# Designing a minibinder for the strand surface of a DUF1934 protein

A surface built mostly from β-strands asks a binder to solve two chemical problems together: covering exposed aromatic and methionine side chains, and accommodating the acids and arginines beside them. Here the target was a DUF1934 domain-containing protein from Bacillaceae, and the binder was a helical minibinder of 75 residues. All structures and effects on binding were computed, and none was measured.

Target sequence: MRQTKIPVWIEMNTAITEEDDTEYTTLKAAGTYSANGGLTVVNFTEESEEVGETKTLITITGDKVSIKRSGGFEMKQVFIKNQPTENVYRHPYGTMHMETSTHAMTFSPLTTGSPAELTISYTVTLNQAQSRRHALTLRVQEESNG

Starting binder: MSDDDDDDEKREKFRQYAIKLLEKILSNGKMVKSFRKEYEKDLKFLKDNPNASRSEILDIFQDAFLYYYEIARHR

A model of the two together, with the target as the first chain:
Amino acid sequence: MRQTKIPVWIEMNTAITEEDDTEYTTLKAAGTYSANGGLTVVNFTEESEEVGETKTLITITGDKVSIKRSGGFEMKQVFIKNQPTENVYRHPYGTMHMETSTHAMTFSPLTTGSPAELTISYTVTLNQAQSRRHALTLRVQEESNG
Amino acid sequence: MSDDDDDDEKREKFRQYAIKLLEKILSNGKMVKSFRKEYEKDLKFLKDNPNASRSEILDIFQDAFLYYYEIARHR
């Protein structure tokens, strides 16, 4: 399969809400974007003072989004609208499995003059007694000519 | 066999690791109040209960680790 990887800027916004209070963060990174045959792949590297470099791979199809992170902690998240899925975090003290319920998921592909945008609204259930509402927005912009 | 000693040592190491993670999370002065209150309660529980079970430690750790990974490590 031959794909053209487009250099891009990534802006990823993450929000976690519990008891009407919301924590926000924004990550900005450089990466690549490719699309072929209904599959979109976004790659980028993020840096954390504690764990160093983390590589993120996001794959997007019509009904499914997968996010895999490696390099620091290992993590895989799968999002399918209206289906429970498993978030997996691998840590020295064990593999943590958390249930994800995806409520809304939209994707607009990268076009000339328009950034790509992925939005996912979901709930993570911890030990059945706690749940948190998450919102993830990923904006993907072709690198500026300049 | 030394399985019981090994399990208790692993549990204690896990408890200490979770404590350090919570202390790291709580060192952020701009943390939203309700999240701060939650993790302060969790930290107190782990410190006050040196014999907390692995399951009790794991419940606290999963929550704190998710918050750390998604929010705090970017700050």

The binder's third helix supplied most of the starting interface. Each variant was made from the best design so far and compared with it. Replacements always refer to binder residues, and where several came together, their individual effects remain uncertain.

## 1. F65→L + R73→Q

Binder F65 lay against target F73, Y89, H91 and M96, while R73 formed a salt bridge with target E46. The pair was predicted to be deleterious. Leucine no longer reached H91 or M96, and glutamine only grazed E46, so lost packing and lost charge pairing were both plausible causes.

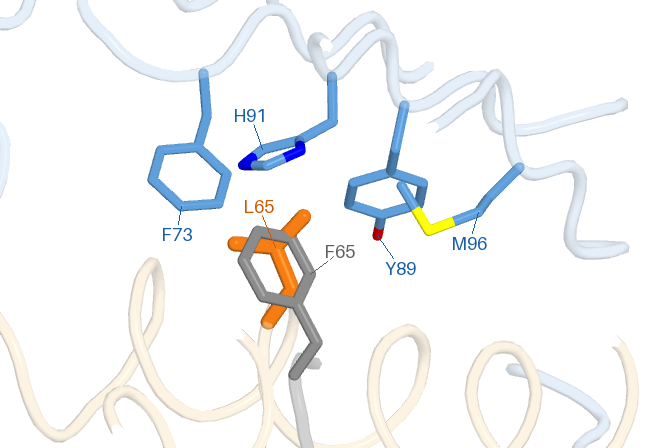
F65→L beside target F73, Y89, H91 and M96, with the old side chain gray, the new one orange and target residues blue. These views use one predicted model apiece and draw its polar contacts as dashes; the text counts only contacts that most of the models share.

## 2. K13→M + R73→Y

K13, in the first helix, brushed target Y93, and R73 paired with target E46 near the like-charged target R69. The prediction was deleterious. Methionine still only brushed Y93. Tyrosine rested on target T54 and R69, but a neutral ring could not replace the salt bridge, which may explain the decline.

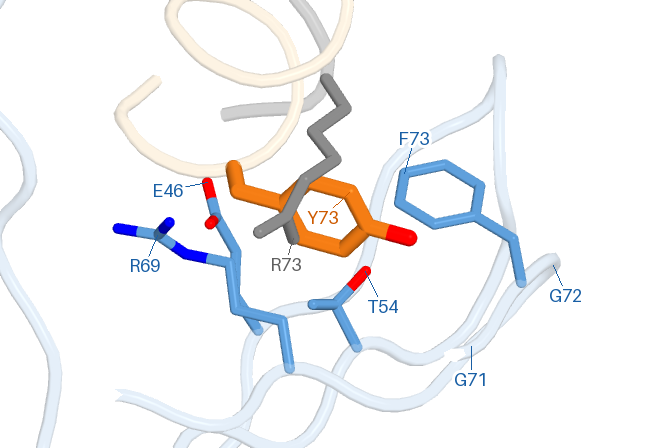
R73→Y near target E46, T54 and R69, with the old binder laid onto the new pose.

## 3. F35→A + D59→G + E70→D

F35, in the second helix, covered target I16, E18, D21 and E23. D59 touched target N127, and E70 bonded to target R69 and Y89. Together these replacements were predicted to be deleterious. Alanine and glycine made little contact, and the shorter acid met target H134 instead of its former partners. All three probably sacrificed useful reach.

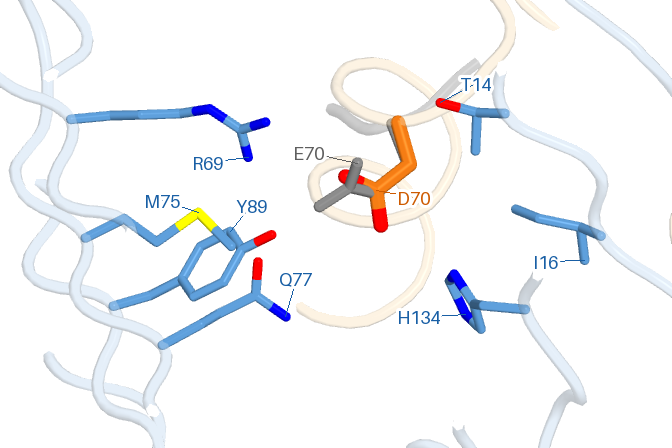
E70→D among target I16, R69, Y89 and H134.

## 4. F35→Q + Y69→R

F35 rested on the strands around target I16, and binder Y69 contacted target R69, F73, M75 and Y89. This variant was predicted to be strongly deleterious, with no reliable binding arrangement. New contacts could not be assigned, although losing two rings and placing arginine beside arginine were plausible liabilities.

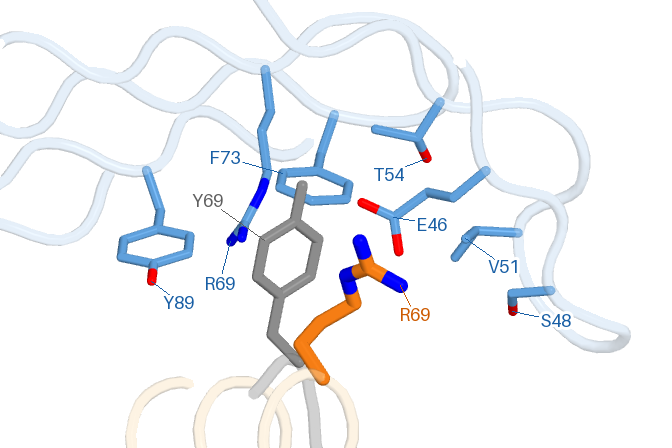
Y69→R near target R69, F73 and Y89.

## 5. L66→F + Y67→Q

L66 sat against target Y89, M98 and H134, and Y67 packed and hydrogen-bonded with target E23. A strongly deleterious effect was predicted. The complex was too uncertain to interpret, leaving crowding at 66 and loss of the tyrosine at 67 as conjectures.

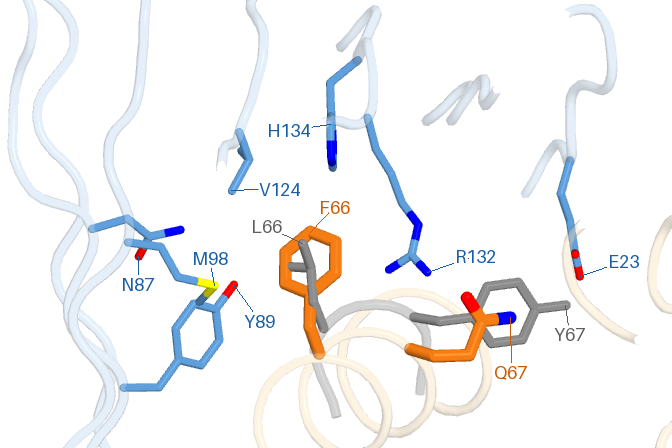
L66→F + Y67→Q near target E23, Y89, M98 and H134.

## 6. M31→H + Q62→V + F65→Y

Loop residue M31 skimmed target E23, Q62 lay on target M96 and M98, and F65 occupied the aromatic patch. The combination was predicted to be strongly deleterious. Histidine and valine kept the old contacts, but tyrosine lost target H91 and M96. Its hydroxyl may have fitted poorly, though the contacts hardly explained so large a drop.

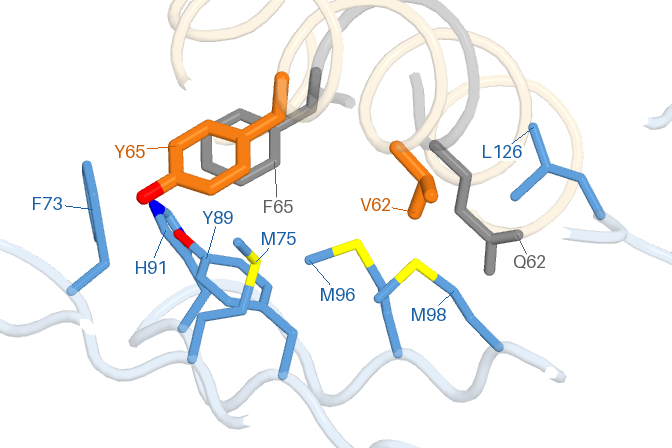
F65→Y + Q62→V beside target F73, Y89, H91, M96 and M98.

## 7. F61→Y + Y68→A

F61 leaned on target H91 and M96, while Y68 hydrogen-bonded to target E50. The computed effect was deleterious. Tyrosine at 61 retained both partners, whereas alanine made no lasting contact, so the missing side chain at 68 was the more visible loss.

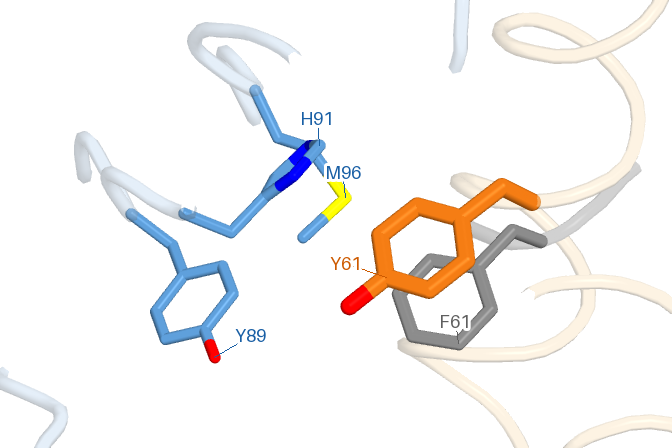
F61→Y beside target Y89, H91 and M96.

## 8. Q62→I + F65→E + Y68→H

Q62 contacted target M96 and M98, F65 the aromatic patch, and Y68 target E50. This set was predicted to be deleterious. Isoleucine exchanged M98 for target Y89, glutamate engaged only Y89, and histidine touched E50 without a hydrogen bond. An acid was probably a poor substitute for a ring in this largely nonpolar patch.

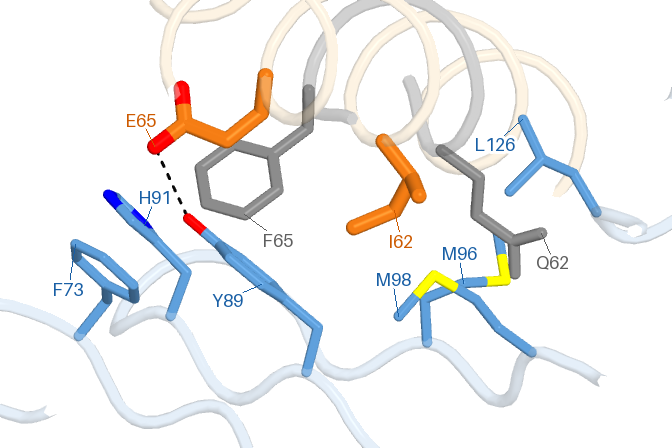
Q62→I + F65→E among target F73, Y89, H91, M96 and M98.

## 9. V32→T + R36→K

Loop residue V32 touched target D21 and E23 and made a backbone hydrogen bond to E23. R36 had no consistent partner. The change was predicted to be neutral and was not kept. Threonine, similar in shape to valine, preserved those contacts and added a hydrogen bond to E23, perhaps merely displacing water. Lysine stayed out of contact.

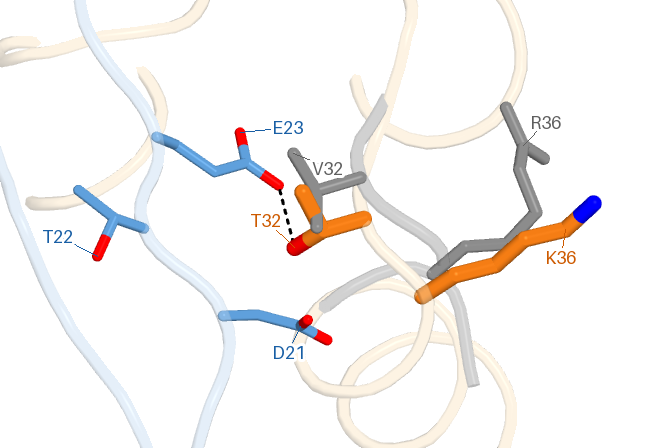
V32→T + R36→K near target D21, T22 and E23.

## 10. S34→T + Y69→D

S34 hydrogen-bonded to target D21, and binder Y69 lay against target R69, F73, M75 and Y89. This pair was predicted to be beneficial and became the best design so far. Threonine added a backbone hydrogen bond to D21. Aspartate hydrogen-bonded to Y89 and took over the R69 salt bridge from binder E70, while binder Y68 and R73 gained hydrogen bonds to target S48 and T54, respectively. This reorganized polar network probably helped.

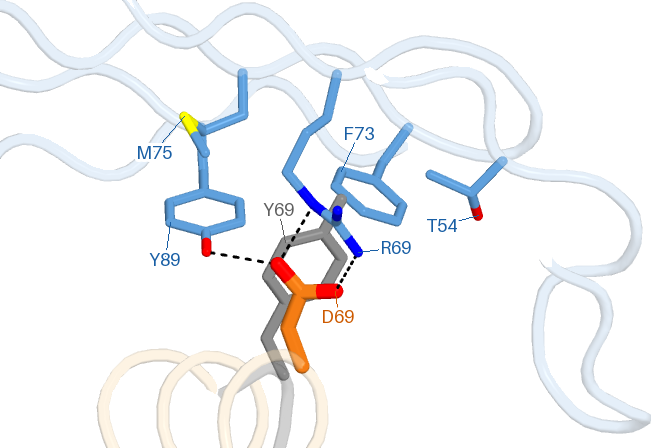
Y69→D among target R69, F73, M75 and Y89.

## 11. E38→R + Y68→W

E38 paired with target R132 but sat near the like-charged target E18. Y68 hydrogen-bonded to target S48 and E50. The prediction was neutral, and neither replacement was retained. Arginine reversed the trade, pairing with E18 while approaching R132. Tryptophan covered target S48, E50 and V51, possibly making up in packing for the lost hydrogen bonds.

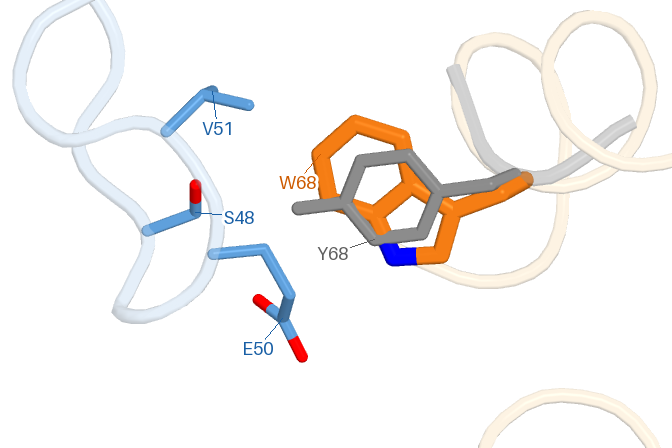
Y68→W against target S48, E50 and V51.

## 12. L66→V + Y67→F + R73→F

L66 touched target Y89 and M98, Y67 hydrogen-bonded to target E23, and R73 bonded to target E46, S48 and T54. These replacements were predicted to be strongly deleterious. Valine kept its neighbors, but the new phenylalanines offered only packing. Leaving target E23 and E46 without these polar partners was a likely cost.

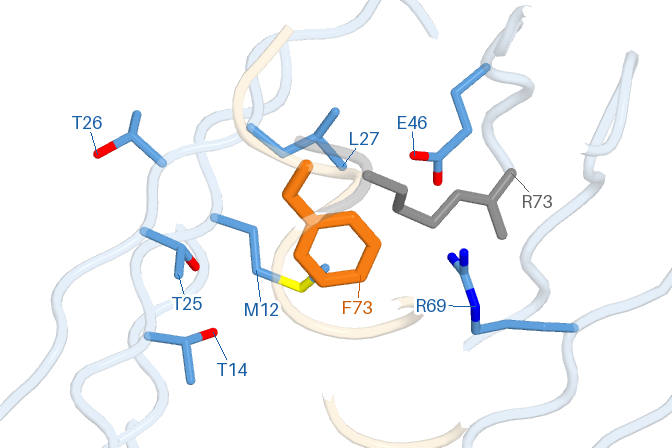
R73→F near target L27, E46 and R69, with the old binder laid onto the new pose.

## 13. F61→W + D69→L

F61 contacted target H91 and M96, and D69 bonded to target R69 and Y89. A neutral effect was predicted, so the best design so far stood. Tryptophan lay on Y89 and H91, and leucine on target F73 and M75. Nonpolar packing may have offset the lost salt bridge, suggesting that an acid was not the only option at 69.

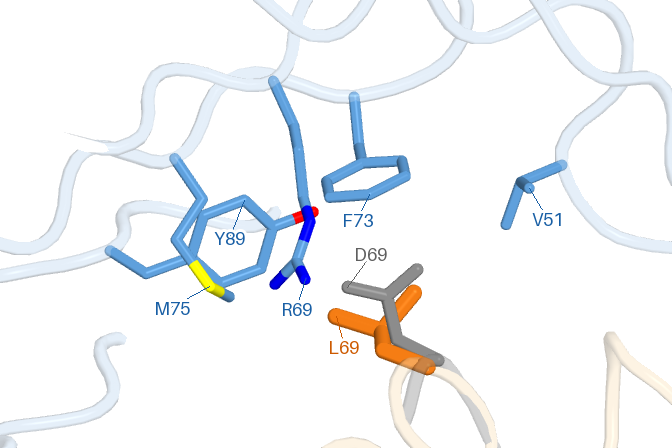
D69→L among target R69, F73, M75 and Y89.

## 14. K10→E + L66→H

K10 had no stable target contact, and L66 rested on target Y89 and M98. The pair was predicted to be beneficial, and both replacements were carried forward. Glutamate only grazed target Y93. Histidine kept leucine's partners, reached target L126 and hydrogen-bonded to target R132. A compact polar ring plausibly suited this boundary between nonpolar and charged surface.

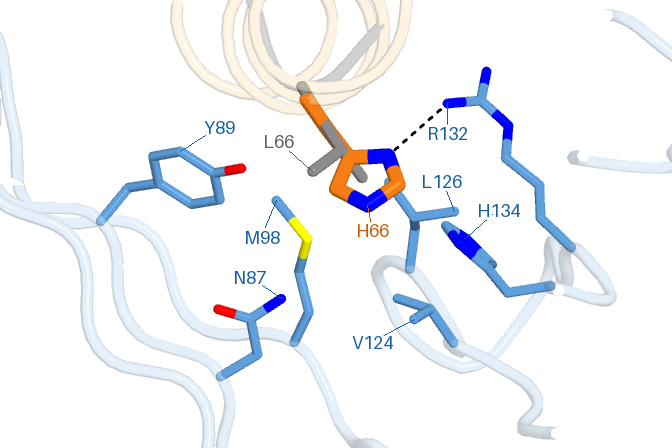
L66→H among target Y89, M98, L126 and R132.

## 15. F14→L + D69→N

F14 lay against target Y93, while D69 linked target R69 and Y89. This variant was predicted to be deleterious. Leucine still met Y93, but asparagine touched only target F73, and binder Y68 lost its hydrogen bonds. Binder E70 regained its salt bridge to R69, apparently without making up for the disrupted network.

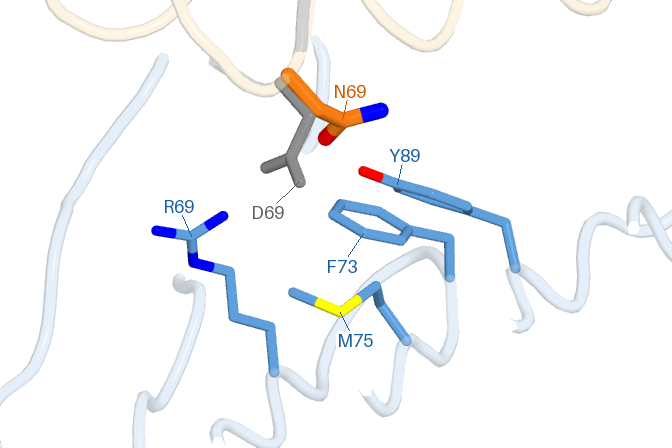
D69→N beside target R69, F73 and Y89.

## 16. Y67→W + D69→A

Y67 hydrogen-bonded to target E23, and D69 to target Y89 alongside its salt bridge with target R69. The predicted effect was strongly deleterious. Tryptophan still touched E23 and alanine touched target F73 and Y89, but those polar bonds disappeared. Alanine probably offered too little surface to compensate.

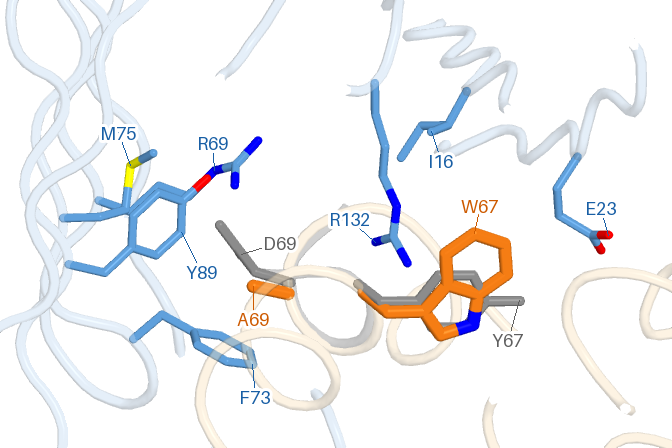
D69→A + Y67→W near target E23, R69, F73 and Y89.

## 17. M31→I + E38→R + H74→R

M31 skimmed target E23, and E38 lay between target E18 and R132. H74 touched target T25 and L27 and hydrogen-bonded to target E46. Predicted to be beneficial, this variant became the best design so far. Isoleucine remained peripheral, R38 paired with E18, and R74 formed a salt bridge with E46 while keeping L27. Since E38→R had appeared in a neutral variant, the stronger charge pairing at 74 was an attractive but unproven explanation.

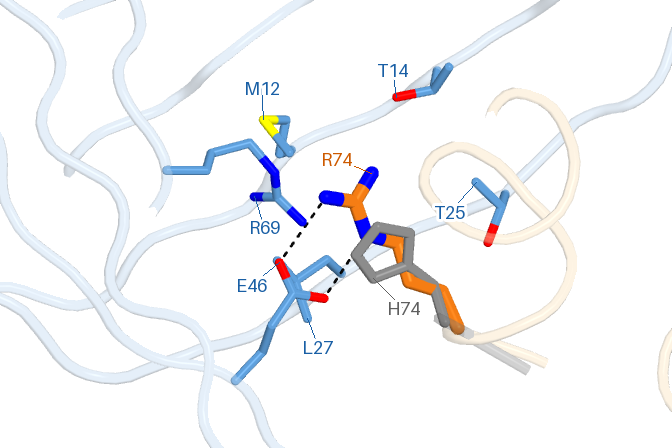
H74→R near target T25, L27, E46 and R69.

## 18. D63→Y + D69→P + R75→V

D63, D69 and R75 formed salt bridges with target R132, R69 and E23, respectively. Replacing them was predicted to be strongly deleterious, and no dependable complex emerged. The charges were gone, and proline, which lacks a backbone NH, may also have distorted the main binding helix.

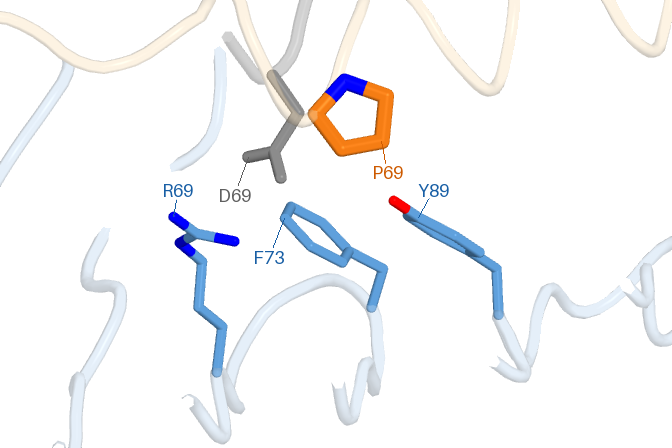
D69→P near target R69, F73 and Y89.

## 19. E10→Q + Y17→D

E10 grazed target Y93, while Y17 lay against target H91 and Y93. The pair was predicted to be deleterious. Glutamine remained marginal. Aspartate hydrogen-bonded to Y93 but did not reach H91, suggesting that this loop was better covered by a broad ring.

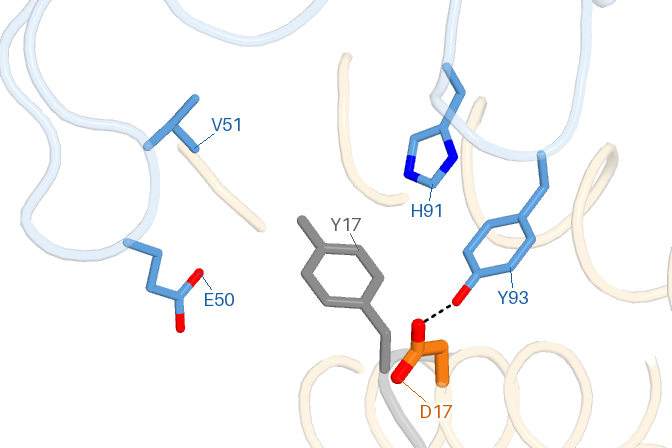
Y17→D near target H91 and Y93.

## What this target wants from a binder

Variant 17 was the best overall, carrying K10→E + M31→I + S34→T + E38→R + L66→H + Y69→D + H74→R. Its interface was modelled with confidence and predicted to be far better than the starting one.

Final binder: MSDDDDDDEEREKFRQYAIKLLEKILSNGKIVKTFRKRYEKDLKFLKDNPNASRSEILDIFQDAFHYYDEIARRR

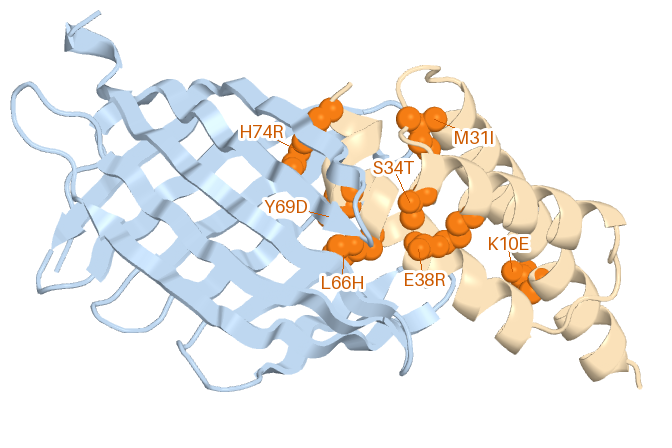
The final complex, with the target pale blue, the binder pale orange and side chains that differ from the start as orange spheres.

The predictions favored aromatic cover for the target's nonpolar patches: binder Y17, F61 and F65 around target F73, Y89, H91 and Y93, and binder F35 over target I16. Every variant replacing F65 or Y67 fared worse, and Y67 combined packing with a hydrogen bond to target E23. Tryptophan appeared tolerable at 61 and 68.

Around this packing, the predictions favored matched polar partners: binder T34 for target D21, D63 and H66 for target R132, D69 for target R69 and Y89, and R73 and R74 for target E46. Leucine was a possible alternative at 69 when accompanied by W61.

Although no replacement was tested alone, the predictions argued against shrinking the contacting rings, putting acids at 17 or 65, removing the charge at 73, and placing arginine, asparagine, alanine or proline at 69.